# Nanobody design against a DUF3006 domain-containing protein

An exposed phenylalanine on a helix marked the binding site on this target, a DUF3006 domain-containing protein. Beside the helix lay a sheet whose hydrophobic side chains were bordered by acidic ones.

Target sequence: MLPDGTYTAIVDRIEDGIATLEVDTEDGLSALDIETAELPAEAQTADVVLEITVTDSALADVTPEPEETADRASEAQRRFDRLSKRPPQDDDT

Starting nanobody sequence: QVQLQESGGGLVQAGGSLRLSCAVSGITISKWWMYWYRQAPGKQRELVAIILPDGITNYADSAKGRFTISRDNTKNTVYLQMDNLKPEDTAVYYCNAVRVIFEYWGQGTQVTVSS

The two are predicted to dock like this:
């Protein structure tokens, strides 16, 4: 049960018409199950970042954050790629 | 309440080996990008190794051929096997877990390599 408020979340998974959200709370991560249809079509995939509003223990609003979603994916990929593709620096000595 | 607890550090002679563990609670690491970082006194923290959810790995040049990152999803634990240790490997080693916007750090474990 989530207190009233605004939270940042991601789509954890979508299965059988249910989207499970992973919600960032002060007490850690919490799962919230909603019907997939409550998500905008562009947000119906794993790892999409959402801003959600909870009122009376129910989802009141959902806003996808596509720029944040893309920024986080790019940052993660850059860390990985930088290790693989680092130009030779004089570590050969 | 997400917690990353590193262990396995200590004092070792050059040429020796250590295995670090990062036991994770509060999340299930299977979908998370897991990292090992290290920081020597007076230096910037540096990325050492990455393991992706699908098991693909990558390493800093200073670690390649000597260090191996692995994960055991059934134990919710990430490992760093460190072989052929050098004095330059002396640092606090940190476990880091990232999934999109979520990021958590352990408290670190000291590794000291004497010559």
């Amino acid at each position: 049960m989530l207190p009233d408020g605004t939270y940042t979340a991601i789509v954890d998974r979508i299965e059988d018409g249910i989207a499970t959200l992973e919600v960032d709370t002060e007490d850690g991560l919490s799962a919230l199950d909603i019907e997939t249809a409550e998500l905008p079509a562009e947000a119906q995939t794993a790892d999409v970042v959402l801003e959600i509003t909870v009122t009376d223990s129910a989802l009141a609003d959902v806003t996808p954050e596509p720029e944040e979603t893309a920024d986080r994916a790019s940052e993660a990929q850059r860390r990985f790629d930088r290790l693989s593709k680092r130009p030779p620096q004089d570590d050969d000595t | 309440q997400v917690q990353l607890q590193e262990s396995g550090g200590g004092l070792v002679q050059a040429g020796g080996s250590l295995r670090l563990s990062c036991a994770v609670s509060g999340i299930t690491i299977s979908k998370w990008w897991m990292y090992w970082y290290r920081q020597a006194p007076g230096k910037q923290r540096e990325l050492v190794a990455i393991i992706l959810p699908d098991g693909i790995t990558n390493y800093a040049d200073s670690a390649k051929g000597r260090f191996t990152i692995s994960r055991d999803n059934t134990k919710n634990t990430v490992y760093l096997q460190m072989d052929n240790l050098k004095p330059e490997d002396t640092a606090v080693y940190y476990c880091n877990a990232v999934r999109v916007i979520f990021e958590y750090w352990g408290q670190g474990t000291q590794v000291t390599v004497s010559s």

All structures and changes in binding were computed, not measured. Residues are numbered sequentially along each chain, not by an antibody scheme.

In the starting model, the binder's Trp33 and CDR2 gathered around that phenylalanine, target Phe80, while CDR3 covered the sheet around target Ile10. Each nanobody mutant was built from and compared with the baseline, the best design up to that point.

1. The Lys31Arg mutant, modelled with the target, seemed no different as a binder and was not kept. In CDR1, lysine had formed a salt bridge and a hydrogen bond with target Asp12, whereas arginine only grazed it. Either those bonds mattered little, or new contacts elsewhere with target Arg72 and Arg79 compensated.

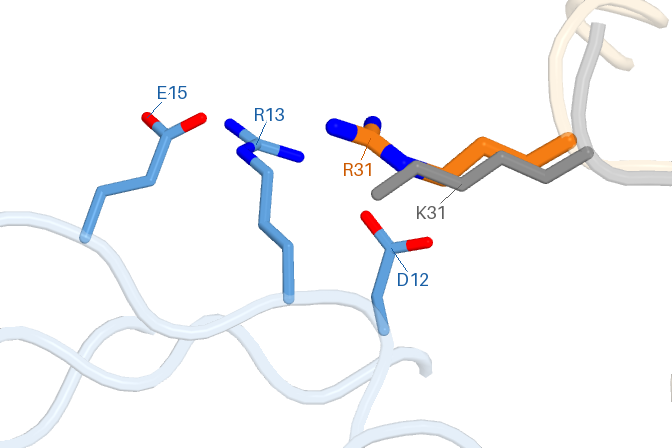
Lys31Arg near target Asp12, Arg13 and Glu15, with the old side chain gray, the new one orange and target residues blue. In every panel, a dashed line is a polar contact in that particular model; only those that persist from model to model count as bonds in the text.

2. Carrying Lys31Arg, Ile56Arg, Thr57Ser and Val100Leu, the binder outperformed the baseline in predicted binding, and all four mutations were kept. In CDR3, leucine retained valine's contacts with target Ile10, Asp47 and Arg72 and also reached Val49, plausibly filling more space between sheet and helix. Position 31 again lost its bonds to target Asp12, position 56 loosened against target Phe80, and position 57 stayed peripheral. This mutant alone could not apportion the credit.

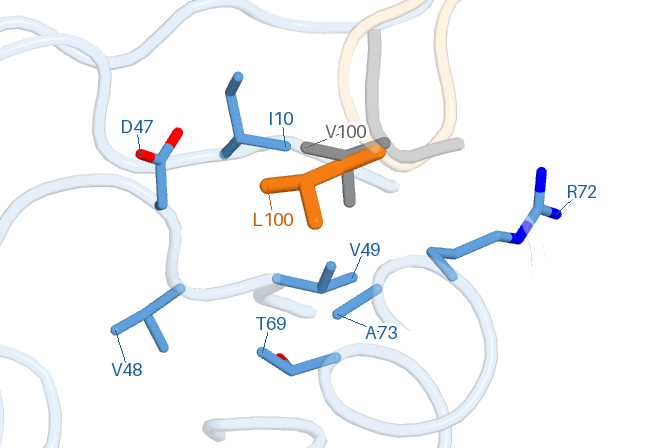
Val100Leu among target Ile10, Asp47, Val49 and Arg72.

3. With Trp32Tyr, Met34Phe and Asp54Glu, the modelled complex strengthened, and this became the baseline. Position 32 in CDR1 gave up its contact with target Leu29, while the other two had no lasting target contact before or after. The contacts did not explain the gain.

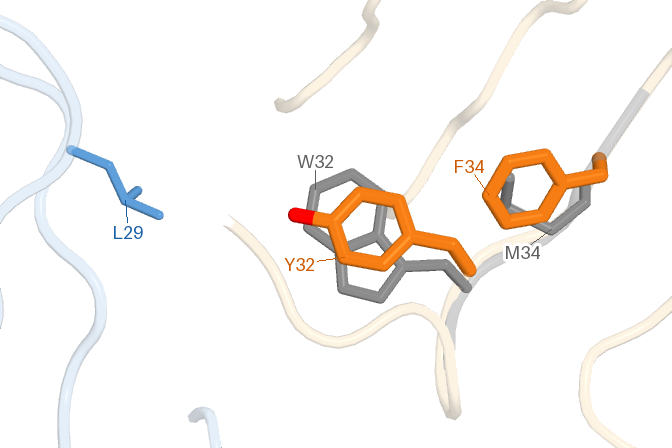
Trp32Tyr and Met34Phe, with target Leu29.

4. The Ile101Ala mutant was predicted to bind more weakly and was dropped. This CDR3 isoleucine had lain across target Thr8, Ala9, Ile10, Val49 and Arg72; alanine reached only Val49. Its neighbours picked up contacts, apparently too little to replace the lost hydrophobic cover.

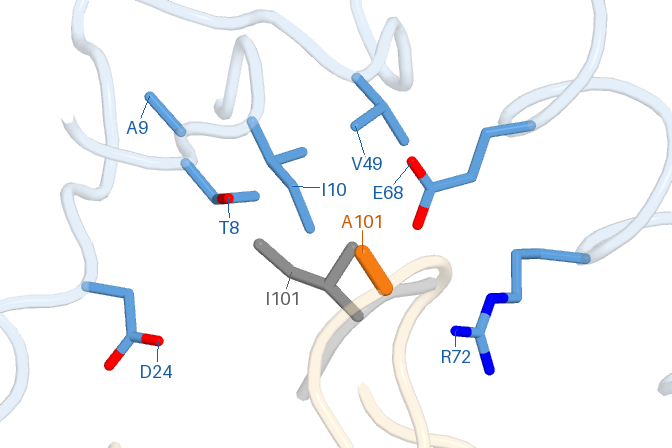
Ile101Ala beside target Thr8, Ala9, Ile10 and Val49.

5. The binder carrying Leu52Asn surpassed the baseline in computed binding and replaced it. Leucine in CDR2 had rested against target Phe80, but asparagine made no stable target contact. Elsewhere, binder Arg31 gained a salt bridge to target Asp47 and binder Phe102 reached target Val23, so the benefit may have been indirect.

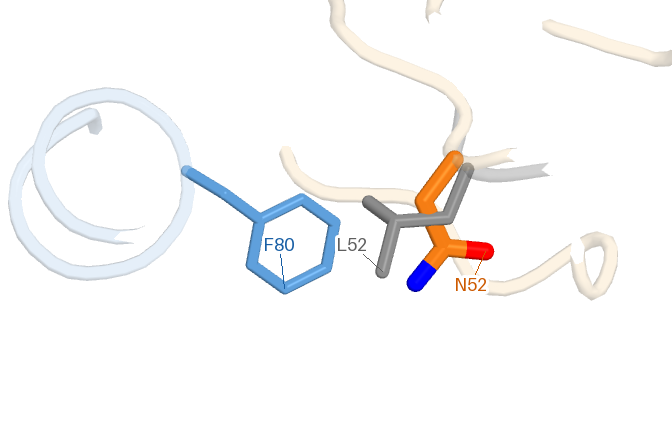
Leu52Asn near target Phe80.

6. Owing to Tyr35Asn, the predicted complex strengthened, and the mutation was carried forward. Tyrosine had leaned on Arg79 of the target helix, which asparagine scarcely reached, and the salt bridge from binder Arg31 disappeared. These losses offered no clear reason for the improvement, though a smaller residue may have sat more easily beside the helix.

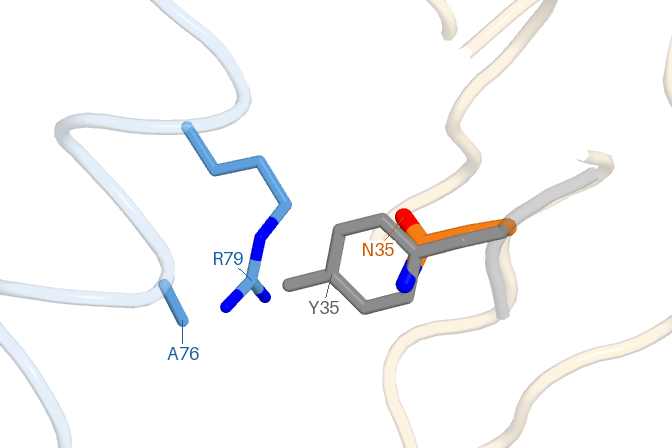
Tyr35Asn beside target Ala76 and Arg79.

7. The mutant combining Asn35Tyr, Ser57Thr and Ile101Gly appeared a far weaker binder in the model and was rejected. Tyrosine regained target Arg79 and position 57 stayed marginal, but glycine abandoned target Thr8, Ala9, Ile10 and Val49. New polar contacts elsewhere did not rescue it. Both the uncovered sheet and the restored tyrosine could have contributed, judging from mutants 4 and 6.

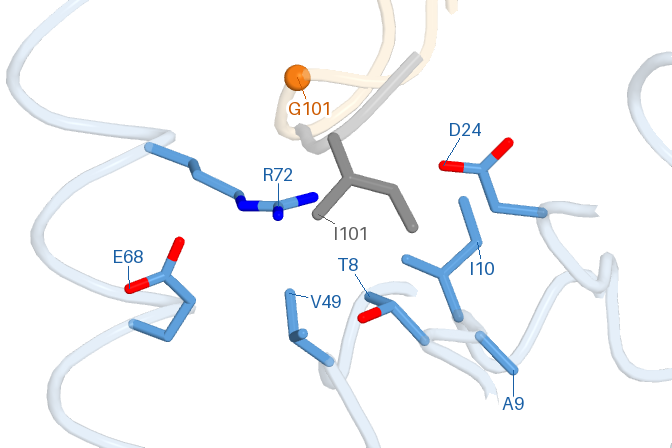
Ile101Gly beside target Thr8, Ile10, Val49 and Arg72.

8. Carrying Arg99Ile, the binder fell far below the baseline in predicted binding. This CDR3 arginine had lain against target Ile10, formed salt bridges with Asp12 and Asp47, and hydrogen-bonded to the Asp12 backbone. An isoleucine side chain can make none of those polar bonds, a likely cause, although the mutant could not be placed reliably.

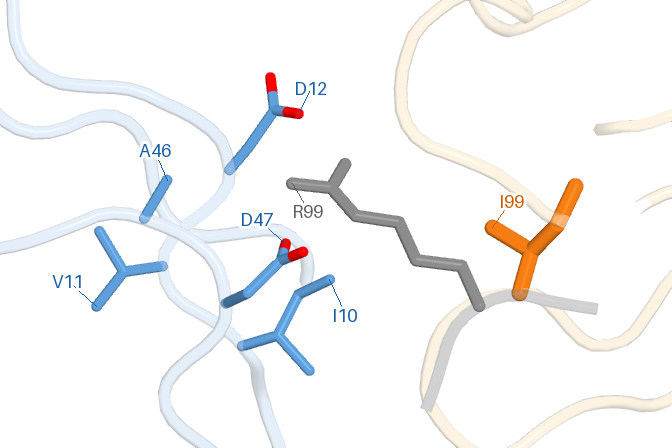
Arg99Ile laid onto the earlier design's pose, near target Ile10, Asp12 and Asp47.

9. Owing to Leu100Phe, the computed complex weakened greatly, and the baseline stood. Leucine had fitted among target Ile10, Asp47, Val49 and Arg72. No trustworthy binding geometry emerged for phenylalanine, whose rigid ring was perhaps too large for that space.

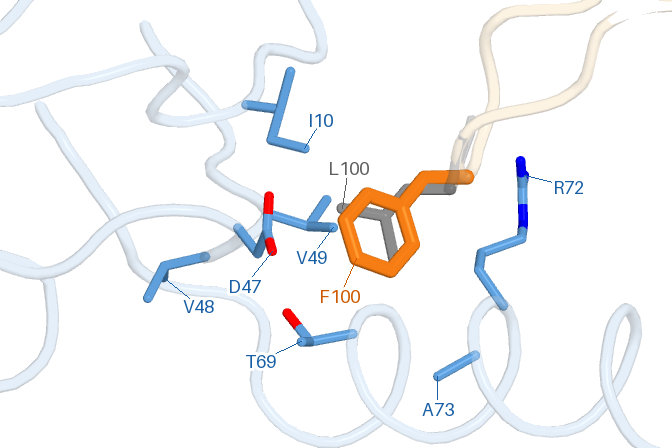
Leu100Phe among target Ile10, Asp47, Val49 and Arg72.

10. The Arg99Tyr mutant, as modelled, was a far weaker binder and was discarded. Tyrosine still met target Ile10 and hydrogen-bonded to Asp47, but the position lost both salt bridges and its bond to the Asp12 backbone. Binder Arg31 took up target Asp12 without repairing the loss, suggesting that the charge was needed at position 99 itself.

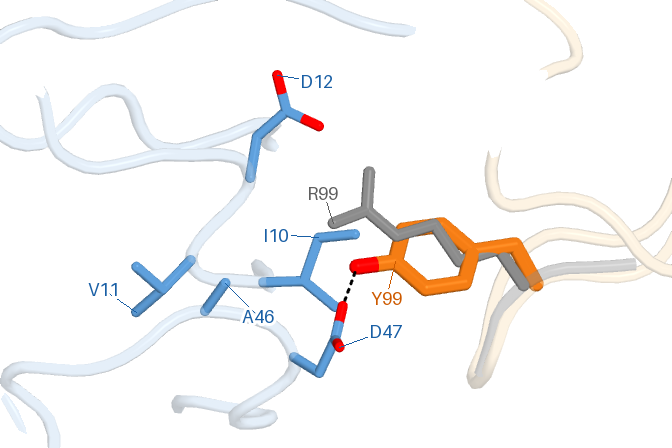
Arg99Tyr near target Ile10, Asp12 and Asp47.

11. The binder carrying Asn58Tyr underperformed the baseline by a wide predicted margin. In CDR2, asparagine had hydrogen-bonded to target Ser84 and the backbone of Phe80. Tyrosine lay against target Phe80, Leu83 and Ser84 but made neither bond, so bulk seemed a poor substitute for a well-placed amide.

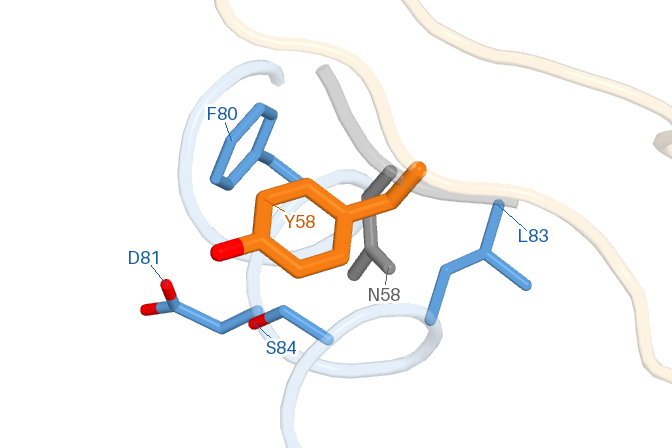
Asn58Tyr beside target Phe80, Leu83 and Ser84.

12. With the reversions Arg31Lys, Asn35Tyr and Ser57Thr, the modelled complex weakened, and none was kept. Lysine recovered its hydrogen bond to the backbone of target Asp12, tyrosine returned to target Arg79, and threonine only brushed target Phe80. The result agreed with the earlier preference for Asn35 in the binder, without isolating it.

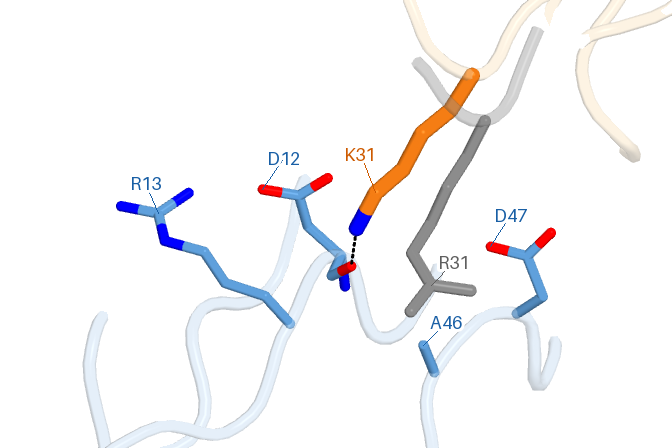
Arg31Lys near target Asp12, Arg13, Ala46 and Asp47.

13. The mutant with Asn58Ile, Val98Trp, Phe102Met and Tyr104Ile was predicted to bind far more weakly and was set aside. It lacked the amide at 58 and the ring at 102, which had spanned target Ile10, Glu22, Val23, Asp24 and Leu29. Positions 98 and 104 had been peripheral. Without a dependable model of the complex, the cause remained uncertain.

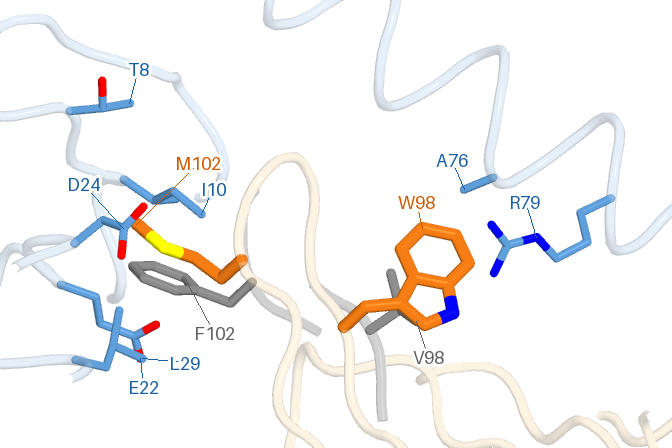
Phe102Met and Val98Trp, with target Ile10, Glu22, Leu29 and Arg79.

14. Carrying Leu100Val, the binder trailed the baseline in computed binding, so leucine stayed. Valine held target Ile10, Asp47 and Arg72 but fell short of Val49. This reversion isolated one mutation from mutant 2 and suggested that leucine's extra reach was useful.

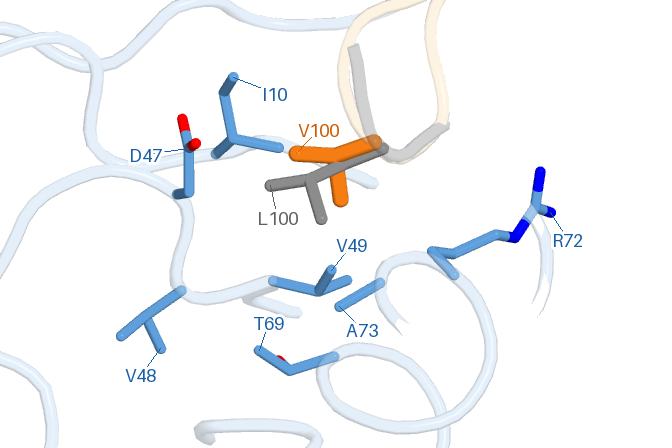
Leu100Val among target Ile10, Asp47, Val49 and Arg72.

15. With Ile27Leu, Arg99Tyr, Ile101Trp and Phe102Tyr, the predicted complex weakened sharply, leaving the baseline unchanged. Position 27 had only skimmed target Leu29, but the other three had all gripped the sheet around target Ile10. The new contacts could not be established. Arg99Tyr had been costly alone, so the other mutations could not be judged separately.

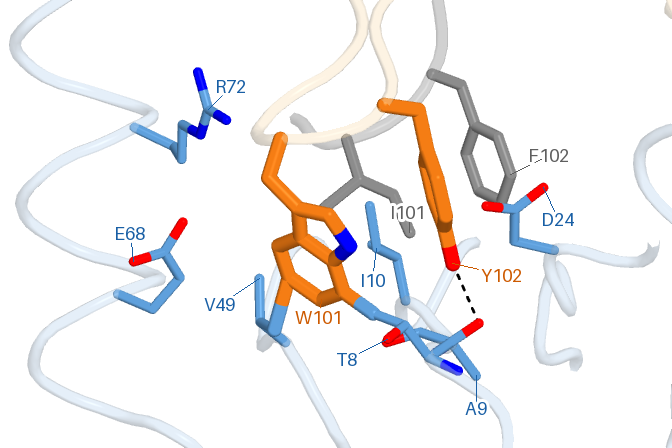
Ile101Trp and Phe102Tyr near target Thr8, Ile10, Asp24 and Val49.

16. The Gly26Ala, Trp33Arg and Ser57Gln mutant seemed a much weaker binder when modelled and was not retained. Positions 26 and 57 had little target contact either way. Tryptophan in CDR1 had covered target Ala76, Gln77 and Phe80, whereas arginine kept only Ala76. Losing that broad aromatic face was the likeliest cause, though it was not tested alone.

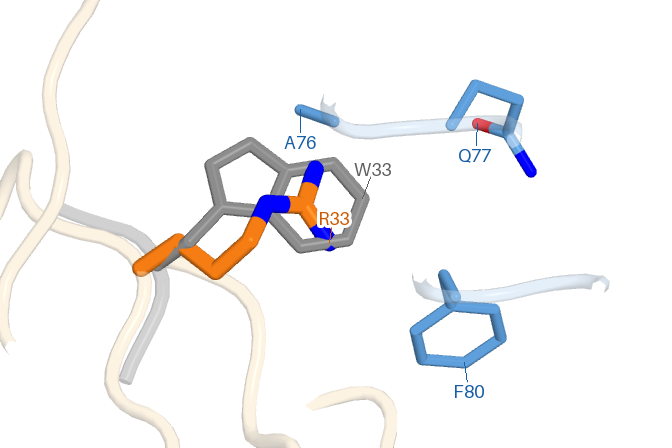
Trp33Arg beside target Ala76, Gln77 and Phe80.

17. The binder carrying Arg31Gln, Asn35Ser, Asn58Val and Phe102Arg fell well short of the baseline, with a large predicted loss of binding. Positions 31 and 35 lost their faint contacts, and valine met the helix without asparagine's hydrogen bonds. Arginine at 102 formed salt bridges with target Glu22 and Asp24, but this charge pairing did not make up for the combined changes.

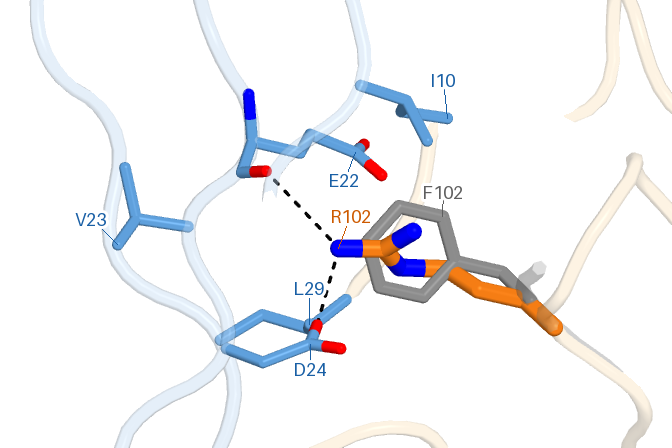
Phe102Arg near target Ile10, Glu22, Asp24 and Leu29.

The best design was mutant 6, predicted to bind far better than the starting nanobody, with a confidently modelled interface. It carried Lys31Arg, Trp32Tyr, Met34Phe, Tyr35Asn, Leu52Asn, Asp54Glu, Ile56Arg, Thr57Ser and Val100Leu.

Final sequence: QVQLQESGGGLVQAGGSLRLSCAVSGITISRYWFNWYRQAPGKQRELVAIINPEGRSNYADSAKGRFTISRDNTKNTVYLQMDNLKPEDTAVYYCNAVRLIFEYWGQGTQVTVSS

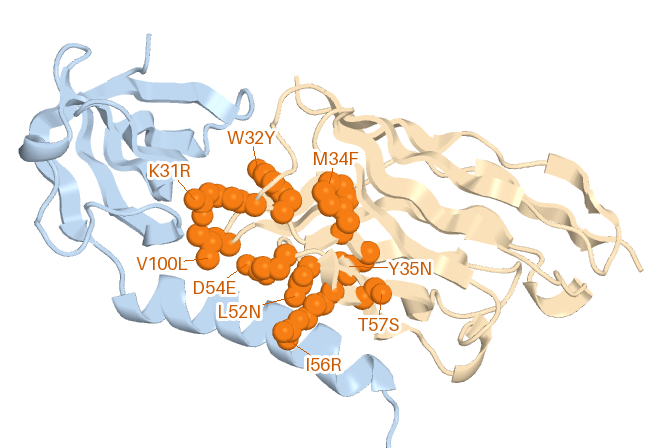
The whole final complex, with the target pale blue, the binder pale orange and side chains that differ from the start as orange spheres.

Against the target's sheet, the predictions favored a CDR3 with one positive charge followed by a hydrophobic run. Binder Arg99 paired with target Asp12 and Asp47, Leu100 reached target Val49, and Ile101 and Phe102 covered the surface around target Ile10. Against the helix bearing target Phe80, they favored the binder's aromatic Trp33 and hydrogen-bonding Asn58, alongside Leu47 and Ile50, which were never varied. The evidence for binder Trp33 and Phe102 came only from combined mutations.

At binder positions 35 and 52, the predictions preferred asparagine to the larger starting residues, despite its making less contact. They argued against removing the charge at 99, shortening leucine or substituting a ring at 100, shrinking 101, or trading the hydrogen bonds at 58 for bulk.